# A minibinder against an Actinomycetota nucleotidase

The binder covers a patch of this nucleotidase made of a helix face, an exposed strand edge and the loops around them. It lays a helix along the former and pairs its first strand with that edge.

Target sequence: MRLGIDLDGVVANFNAGWMRRYNDEYGTDLKPEMVHSWDAFVPLTRFDTNAEFWEWAQNAGGRGLFRDLPLYPDALESLTRLSGAHKIVIITTKPRWATAETFAWIADNEIPTREVHITRRKWEVDCDVYLDDGPHNLDSLVLERPDRTVCRFIRPWNEPVPGAIDVDSWDIFETLVNGRFS

Starting binder: DDDDDDDRRRLIHDLMLQFYDAYASLNSDDDDDDDDDYDISMRVDEIGNTVIFKLKDNDGNIYIKVYSLSQ

Here is the predicted structure of the unmutated complex.
């Protein structure tokens, strides 16, 4: 099968990545567990708007924020196992300036994929199964691809989406995907 | 055959940078994040031993470049 896999919040720990840089720059102690809803992370910062946050993120220095994101536990091992029988298709939404950093991140972490899409219109990438954490992406996938399997990776910042299947771990996701062949 | 996979990943990354550098200056608009039409993709064609990059800009222009993975 073709498995459409999101990066941020599923494979790449976005909050841990930007918080580490933010804490180092501003002398704060933000922790990923402080994020409890989709829009909750910018109010934790000194920034007044999402635009200010993203301008800071774009200019964060070094190899770039999106190149230095840590992995979630189990994600790489599960993707590696799944790649033996399935095609891993990365489908991620990024600002345009993060394109090079994202491809570098995929290479640096040896993500087992041969197909990458950076797009807001994830439903236009044809996959059998989608795995995402973003409420907007889940809503759009369920609406536009009602004939496909759409999985929500449960995170503290998202809520159940009608028509999406909830998974709380990589082990459960593997079981669901491999059960679809039987 | 892990060594071939690592070399391929590094080559694809270098080719992505080459593609991005060639086509990034075609559109200097800073509001790309708000546009629904912008996207970029990469796909490996194992039969032809090539990689295909595609960029769709905010105006709907499509740029495609095919690179050889053989060298």
């Amino acid at each position: 099968m073709r498995l459409g896999i999101d990066l941020d919040g599923v494979v790449a720990n976005f909050n841990a990545g930007w918080m580490r840089r933010y804490n180092d720059e501003y002398g704060t102690d933000l922790k990923p567990e402080m994020v409890h809803s989709w829009d909750a992370f910018v109010p934790l910062t000194r920034f007044d708007t999402n635009a200010e946050f993203w301008e800071w993120a774009q200019n964060a220095g070094g190899r770039g924020l999106f190149r230095d994101l840590p992995l979630y536990p189990d994600a790489l091992e599960s993707l590696t196992r799944l790649s033996g029988a399935h095609k891993i298709v990365i489908i991620t939404t990024k600002p345009r300036w993060a394109t090079a950093e994202t491809f570098a991140w995929i290479a640096d972490n040896e993500i087992p994929t041969r197909e990458v899409h950076i797009t807001r219109r994830k439903w236009e990438v044809d996959c059998d199964v989608y795995l995402d954490d973003g409420p907007h992406n889940l809503d759009s996938l369920v609406l536009e691809r009602p004939d496909r399997t759409v999985c929500r990776f449960i995170r503290p910042w998202n809520e159940p989406v009608p028509g999406a299947i909830d998974v709380d771990s990589w082990d459960i996701f593997e079981t669901l995907v491999n059960g679809r062949f039987s | 055959d892990d060594d071939d996979d690592d070399d391929r990943r590094r080559l694809i990354h270098d080719l992505m940078l080459q593609f991005y550098d060639a086509y990034a200056s075609l559109n200097s608009d800073d509001d790309d994040d708000d546009d629904d039409d912008y996207d970029i993709s990469m796909r490996v064609d194992e039969i032809g031993n090539t990689v295909i990059f595609k960029l769709k800009d905010n105006d709907g222009n499509i740029y495609i470049k095919v690179y050889s993975l053989s060298q």

Every structure and outcome here is a computer prediction, and none is measured at the bench. Each mutant is built on the running best and compared with it.

## The helix and its flanking loops

The first mutant changes L to K at position 17 in the helix and F to Y at position 53 in the second strand. The predicted effect is neutral, and the starting design stays. The old side chains only graze target A100 and F103, respectively, so there seems little to lose when their replacements make no lasting contact.

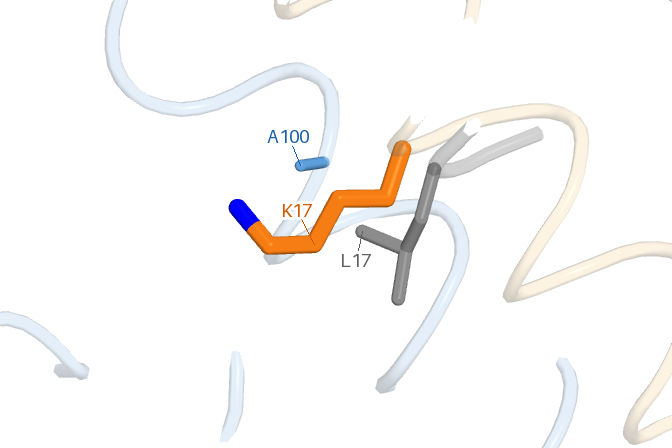
L to K at position 17 near target A100, with the old side chain gray, the new one orange and target residues blue. Here and below, any dashes link polar atoms that lie close in one sampled model; the discussion ignores those that don't recur across predictions.

Changing A to M at position 24 in the helix and E to Y at loop position 46 has a negative predicted effect, and both are dropped. Position 24 stays off the target. Tyrosine still touches target R114 but cannot keep glutamate's salt bridge, a possible source of the cost.

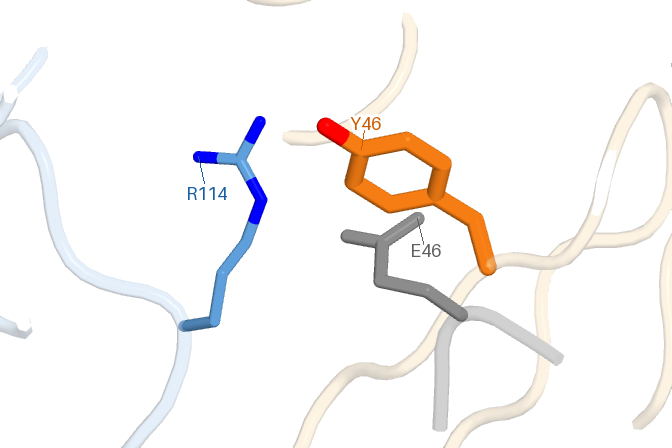
E to Y at position 46, beside target R114.

With D to N at position 35 and D to T at position 36, both in the long loop, the predicted effect is neutral, and neither is kept. Binder N35 loses a faint contact with target R120. Binder T36 rests against that arginine, and its backbone hydrogen bond moves there from target R121, apparently an even trade.

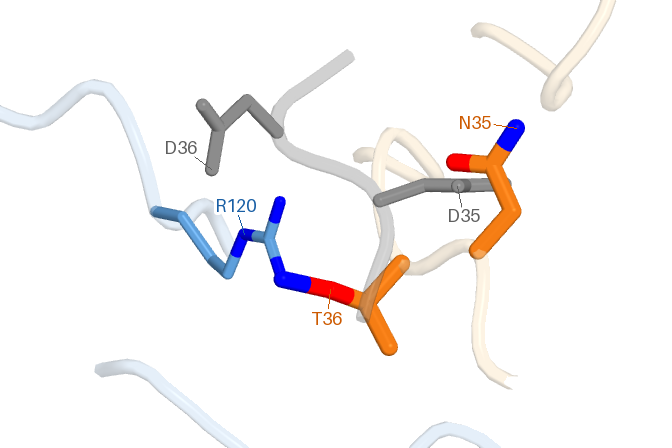
D to N at position 35 and D to T at position 36 near target R120, with the old binder laid onto the new pose.

## The strands and the turn between them

S to I at position 41 and K to R at position 54, both in strands, give a neutral predicted effect and are set aside. The pose shifts, but isoleucine lies against target H117 just as serine does, and position 54 remains out of contact.

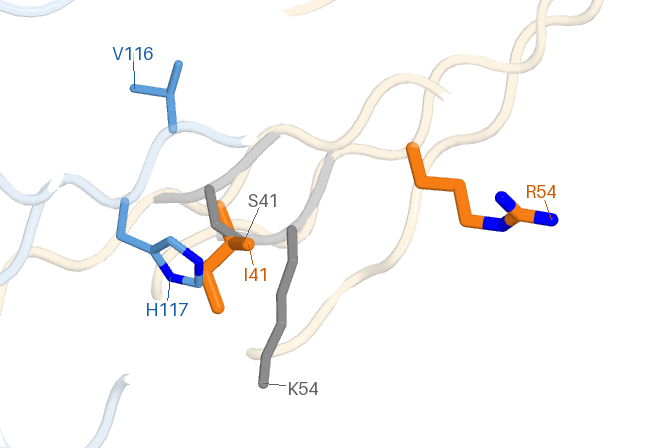
S to I at position 41 and K to R at position 54, with target V116 and H117.

The next mutant changes V to I at strand position 44 and I to D at loop position 47. The predicted effect is positive, making this the running best. Isoleucine keeps valine's backbone pairing and side-chain contact with target R114, which the new aspartate just brushes. Binder E46 loses its salt bridge, but its backbone and that of binder D45 now hydrogen-bond to R114, perhaps securing the turn better.

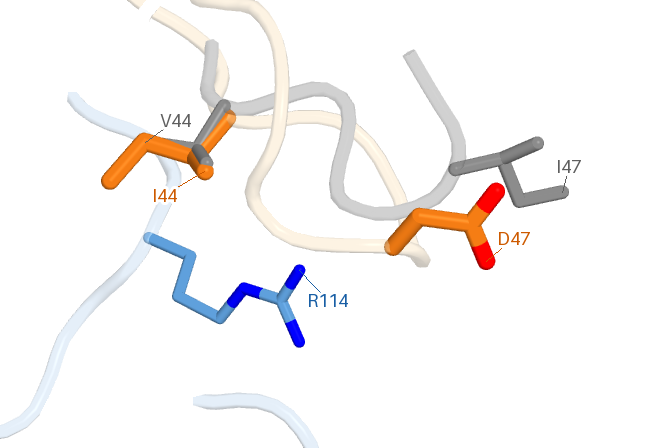
V to I at position 44 and I to D at position 47, around target R114.

For R to V at position 9, I to V at position 44, D to E at position 45 and G to A at position 48, the predicted effect is negative, and all are discarded. In the helix, valine loses arginine's contact with target E110. Position 44 holds its contacts, but the turn loses its backbone hydrogen bonds to target R114. Either loss could matter.

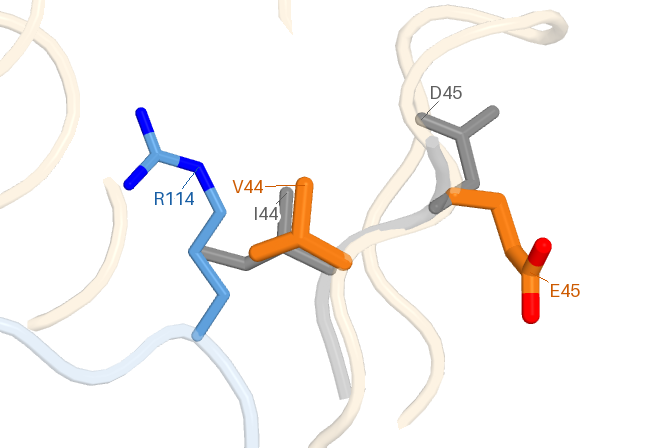
I to V at position 44 and D to E at position 45, near target R114.

## The helix face and the neighboring strand

M to Y at position 16 in the helix comes with D to N at loop position 37. Their predicted effect is positive, and both join the running best. Tyrosine covers target A100 and F103, as methionine does, and also reaches T99 with a hydrogen bond. This plausibly outweighs the bonds to target R121 lost at position 37.

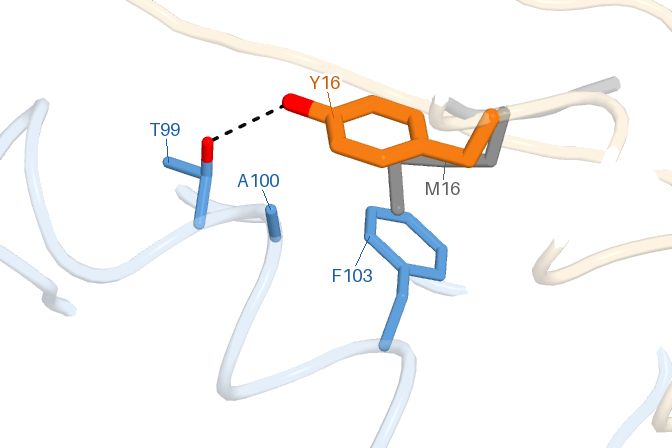
M to Y at position 16, against target T99, A100 and F103.

A mutant with Y to F at position 16, Y to D at position 20, D to E at position 33 and Y to F at position 38 has a negative predicted effect and is dropped. Binder F16 keeps the ring contacts but has no hydroxyl for target T99. Positions 20 and 33 have little contact to lose, and binder F38 still meets target R96. The missing hydroxyl is one suspect among several changes.

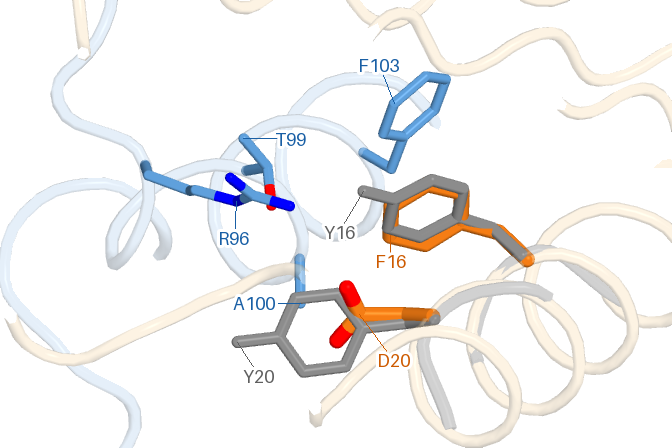
Y to F at position 16 and Y to D at position 20, with target R96, T99, A100 and F103.

R to H at position 9 and S to M at position 41 are neutral in predicted effect, so the running best stands. Histidine stays against target A107 and E110 without arginine's hydrogen bond to the I111 backbone, suggesting that bond is dispensable. Methionine takes over serine's contact with target H117.

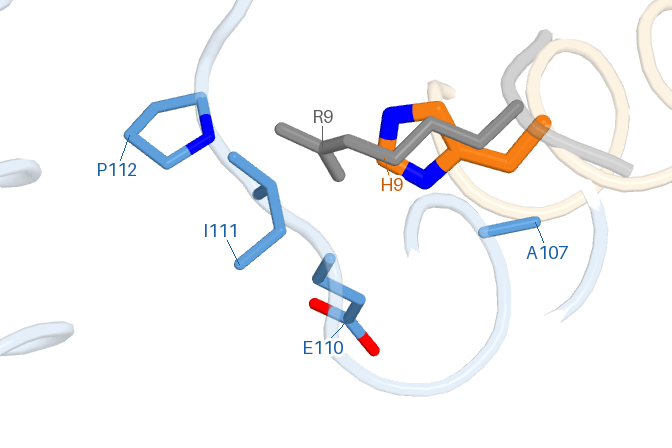
R to H at position 9, with target A107, E110, I111 and P112.

When Y to T at position 16 accompanies M to Q at strand position 42, the predicted effect is strongly negative, and neither is kept. Threonine reaches only target F103, giving up T99 and A100. Glutamine preserves the strand pairing but loses side-chain contact with target R114 and V116. Its polar amide probably suits the greasy surface around F103 poorly.

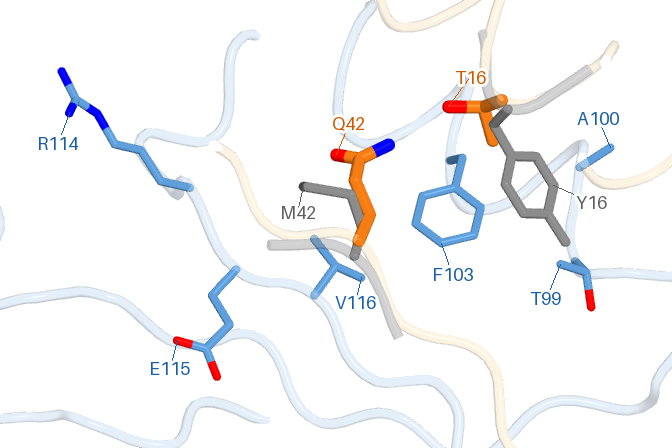
Y to T at position 16 and M to Q at position 42, with target T99, A100, F103 and R114 to V116.

The next changes are D to L at position 14, Y to Q at position 16, S to T at position 41 and K to R at position 56. The predicted effect is negative, and they are set aside. Position 14 stays off the target, while glutamine loses target T99 and A100. A hydrogen bond from binder T41 to target H117 and a salt bridge from binder R56 to target E124 apparently cannot compensate.

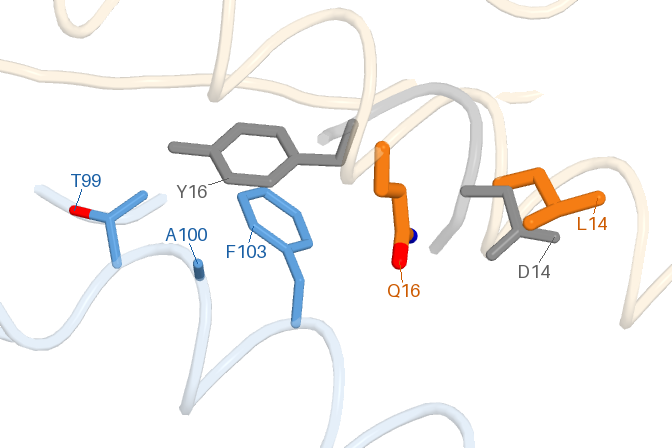
Y to Q at position 16 and D to L at position 14, with target T99, A100 and F103.

Pairing D to Q at position 6 with Y to F at position 16 yields a negative predicted effect, leaving the running best in place. Glutamine removes a like charge beside target E110, which should help. That points, without proof, to phenylalanine's missing hydrogen bond with target T99.

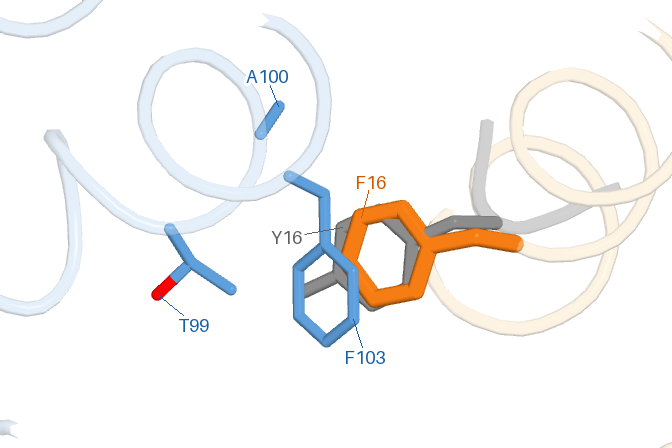
Y to F at position 16, over target T99, A100 and F103.

In the first strand, D to E at position 39 and M to V at position 42 have a strongly negative predicted effect and are discarded. Glutamate adds a hydrogen bond to target T119. Valine keeps the backbone pairing and touches target F103 and V116, but falls short of R114, while binder F53 loses F103. A short, branched side chain may underfill this site.

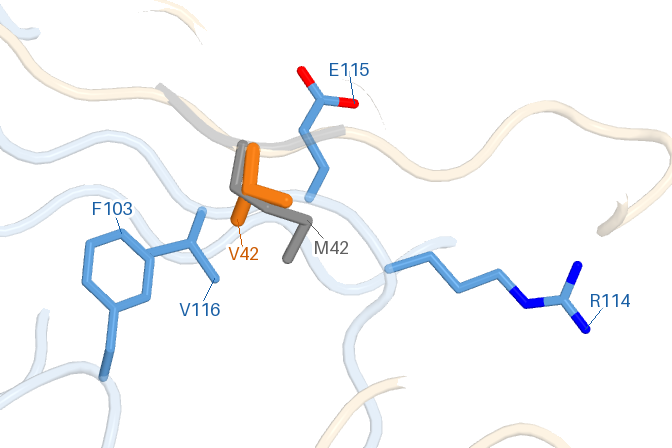
M to V at position 42, with target F103, R114, E115 and V116.

For Y to L at position 16 with D to W at position 45, the predicted effect is negative, and both are dropped. Leucine holds target F103 but not T99 or A100, so hydrophobicity alone seems insufficient here. Tryptophan adds only a backbone hydrogen bond to target R114.

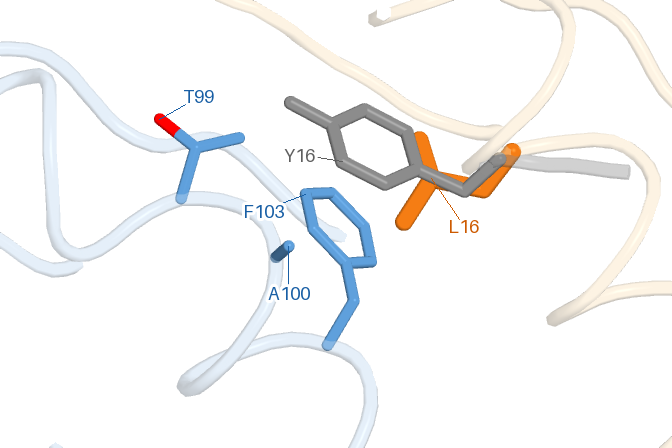
Y to L at position 16, with target T99, A100 and F103.

## The long loop and the helix's N-terminal end

D to F at loop position 36 and I to L at strand position 40 give a positive predicted effect and are carried forward. Where aspartate only skims the target, phenylalanine settles against its T93, K94, P95 and R120. Leucine keeps the strand pairing and extends its side-chain contacts from target T99 to F103 and I118. Both probably bury more nonpolar surface.

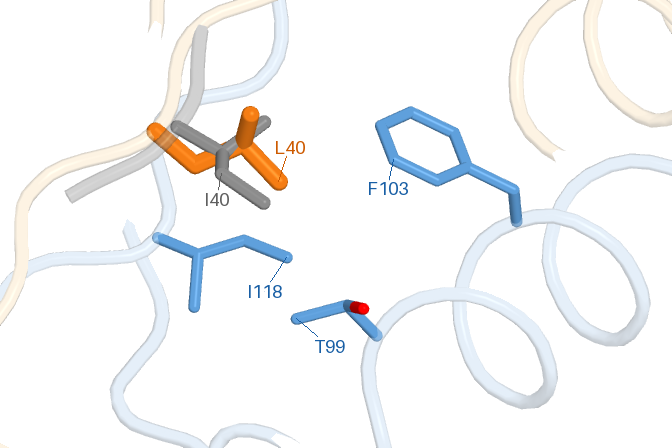
I to L at position 40, among target T99, F103 and I118.

With R to L at position 9 and D to P at position 35, the predicted effect is positive, and the mutant becomes the running best. Leucine trades the hydrogen bond to target I111 for nonpolar contact with I106. Proline keeps aspartate's contacts with target P95 and R96 and may stiffen the loop.

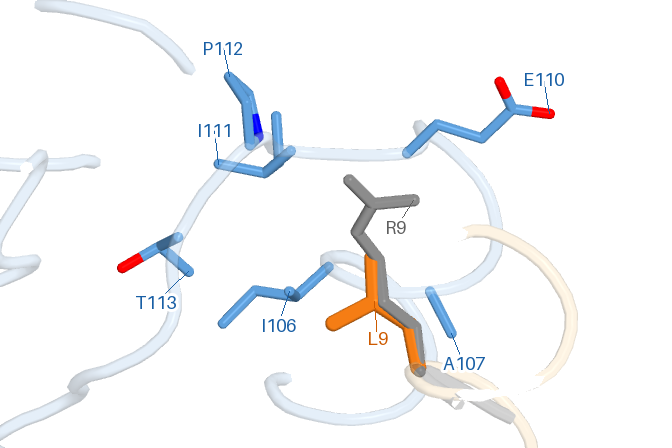
R to L at position 9, with target I106, A107 and E110 to T113.

Another mutant changes D to R at position 2, D to I at position 6, H to E at position 13 and E to D at position 46. The predicted effect is positive, and all are kept. Binder R2 hardly touches the target, while isoleucine removes the like charge beside target E110. Binder E13 forms a salt bridge with target R67, and binder D46 with target K87. Better charge matching is a likely explanation, though no change is isolated.

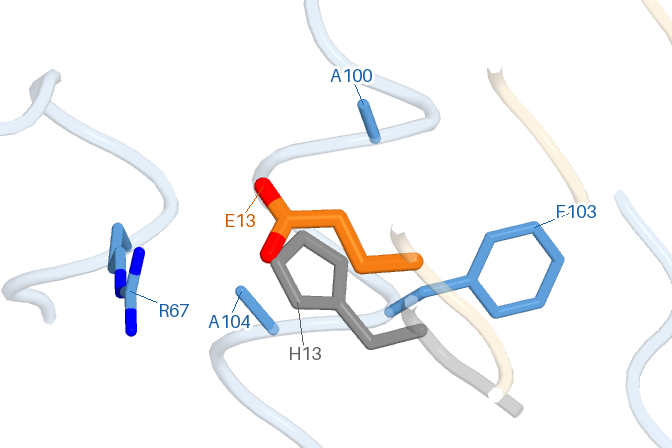
H to E at position 13, with target R67, A100, F103 and A104.

## What this target wants

That last mutant is the overall best, predicted to be far better than the start, with a confidently modelled interface.

Final binder: DRDDDIDRLRLIEDLYLQFYDAYASLNSDDDDDDPFNYDLSMRIDDDGNTVIFKLKDNDGNIYIKVYSLSQ

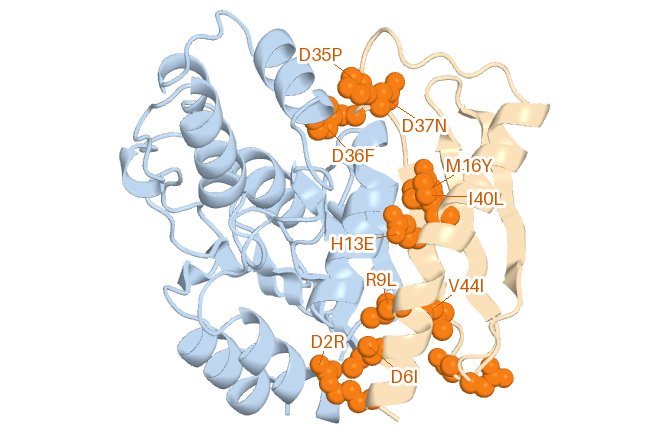
The final complex, with the target pale blue, the binder pale orange and side chains that differ from the start as orange spheres.

The predictions favor a hydrophobic center around target F103, built from binder Y16, L40 and M42, with backbone pairing from binder positions 40, 42 and 44 to target I118, V116 and R114. Position 16 appears to want tyrosine, although its hydrogen bond to target T99 is absent from the final model. Position 42 seems to need a long, nonpolar side chain, while position 41 tolerates variety.

At the edges, the predictions favor leucine at binder position 9, proline at 35 and phenylalanine at 36, with acids at 13 and 46 facing target R67 and K87. They argue against an acid beside target E110, smaller side chains at binder position 16, and short or polar ones at 42. Because changes always come in groups, each preference remains an inference.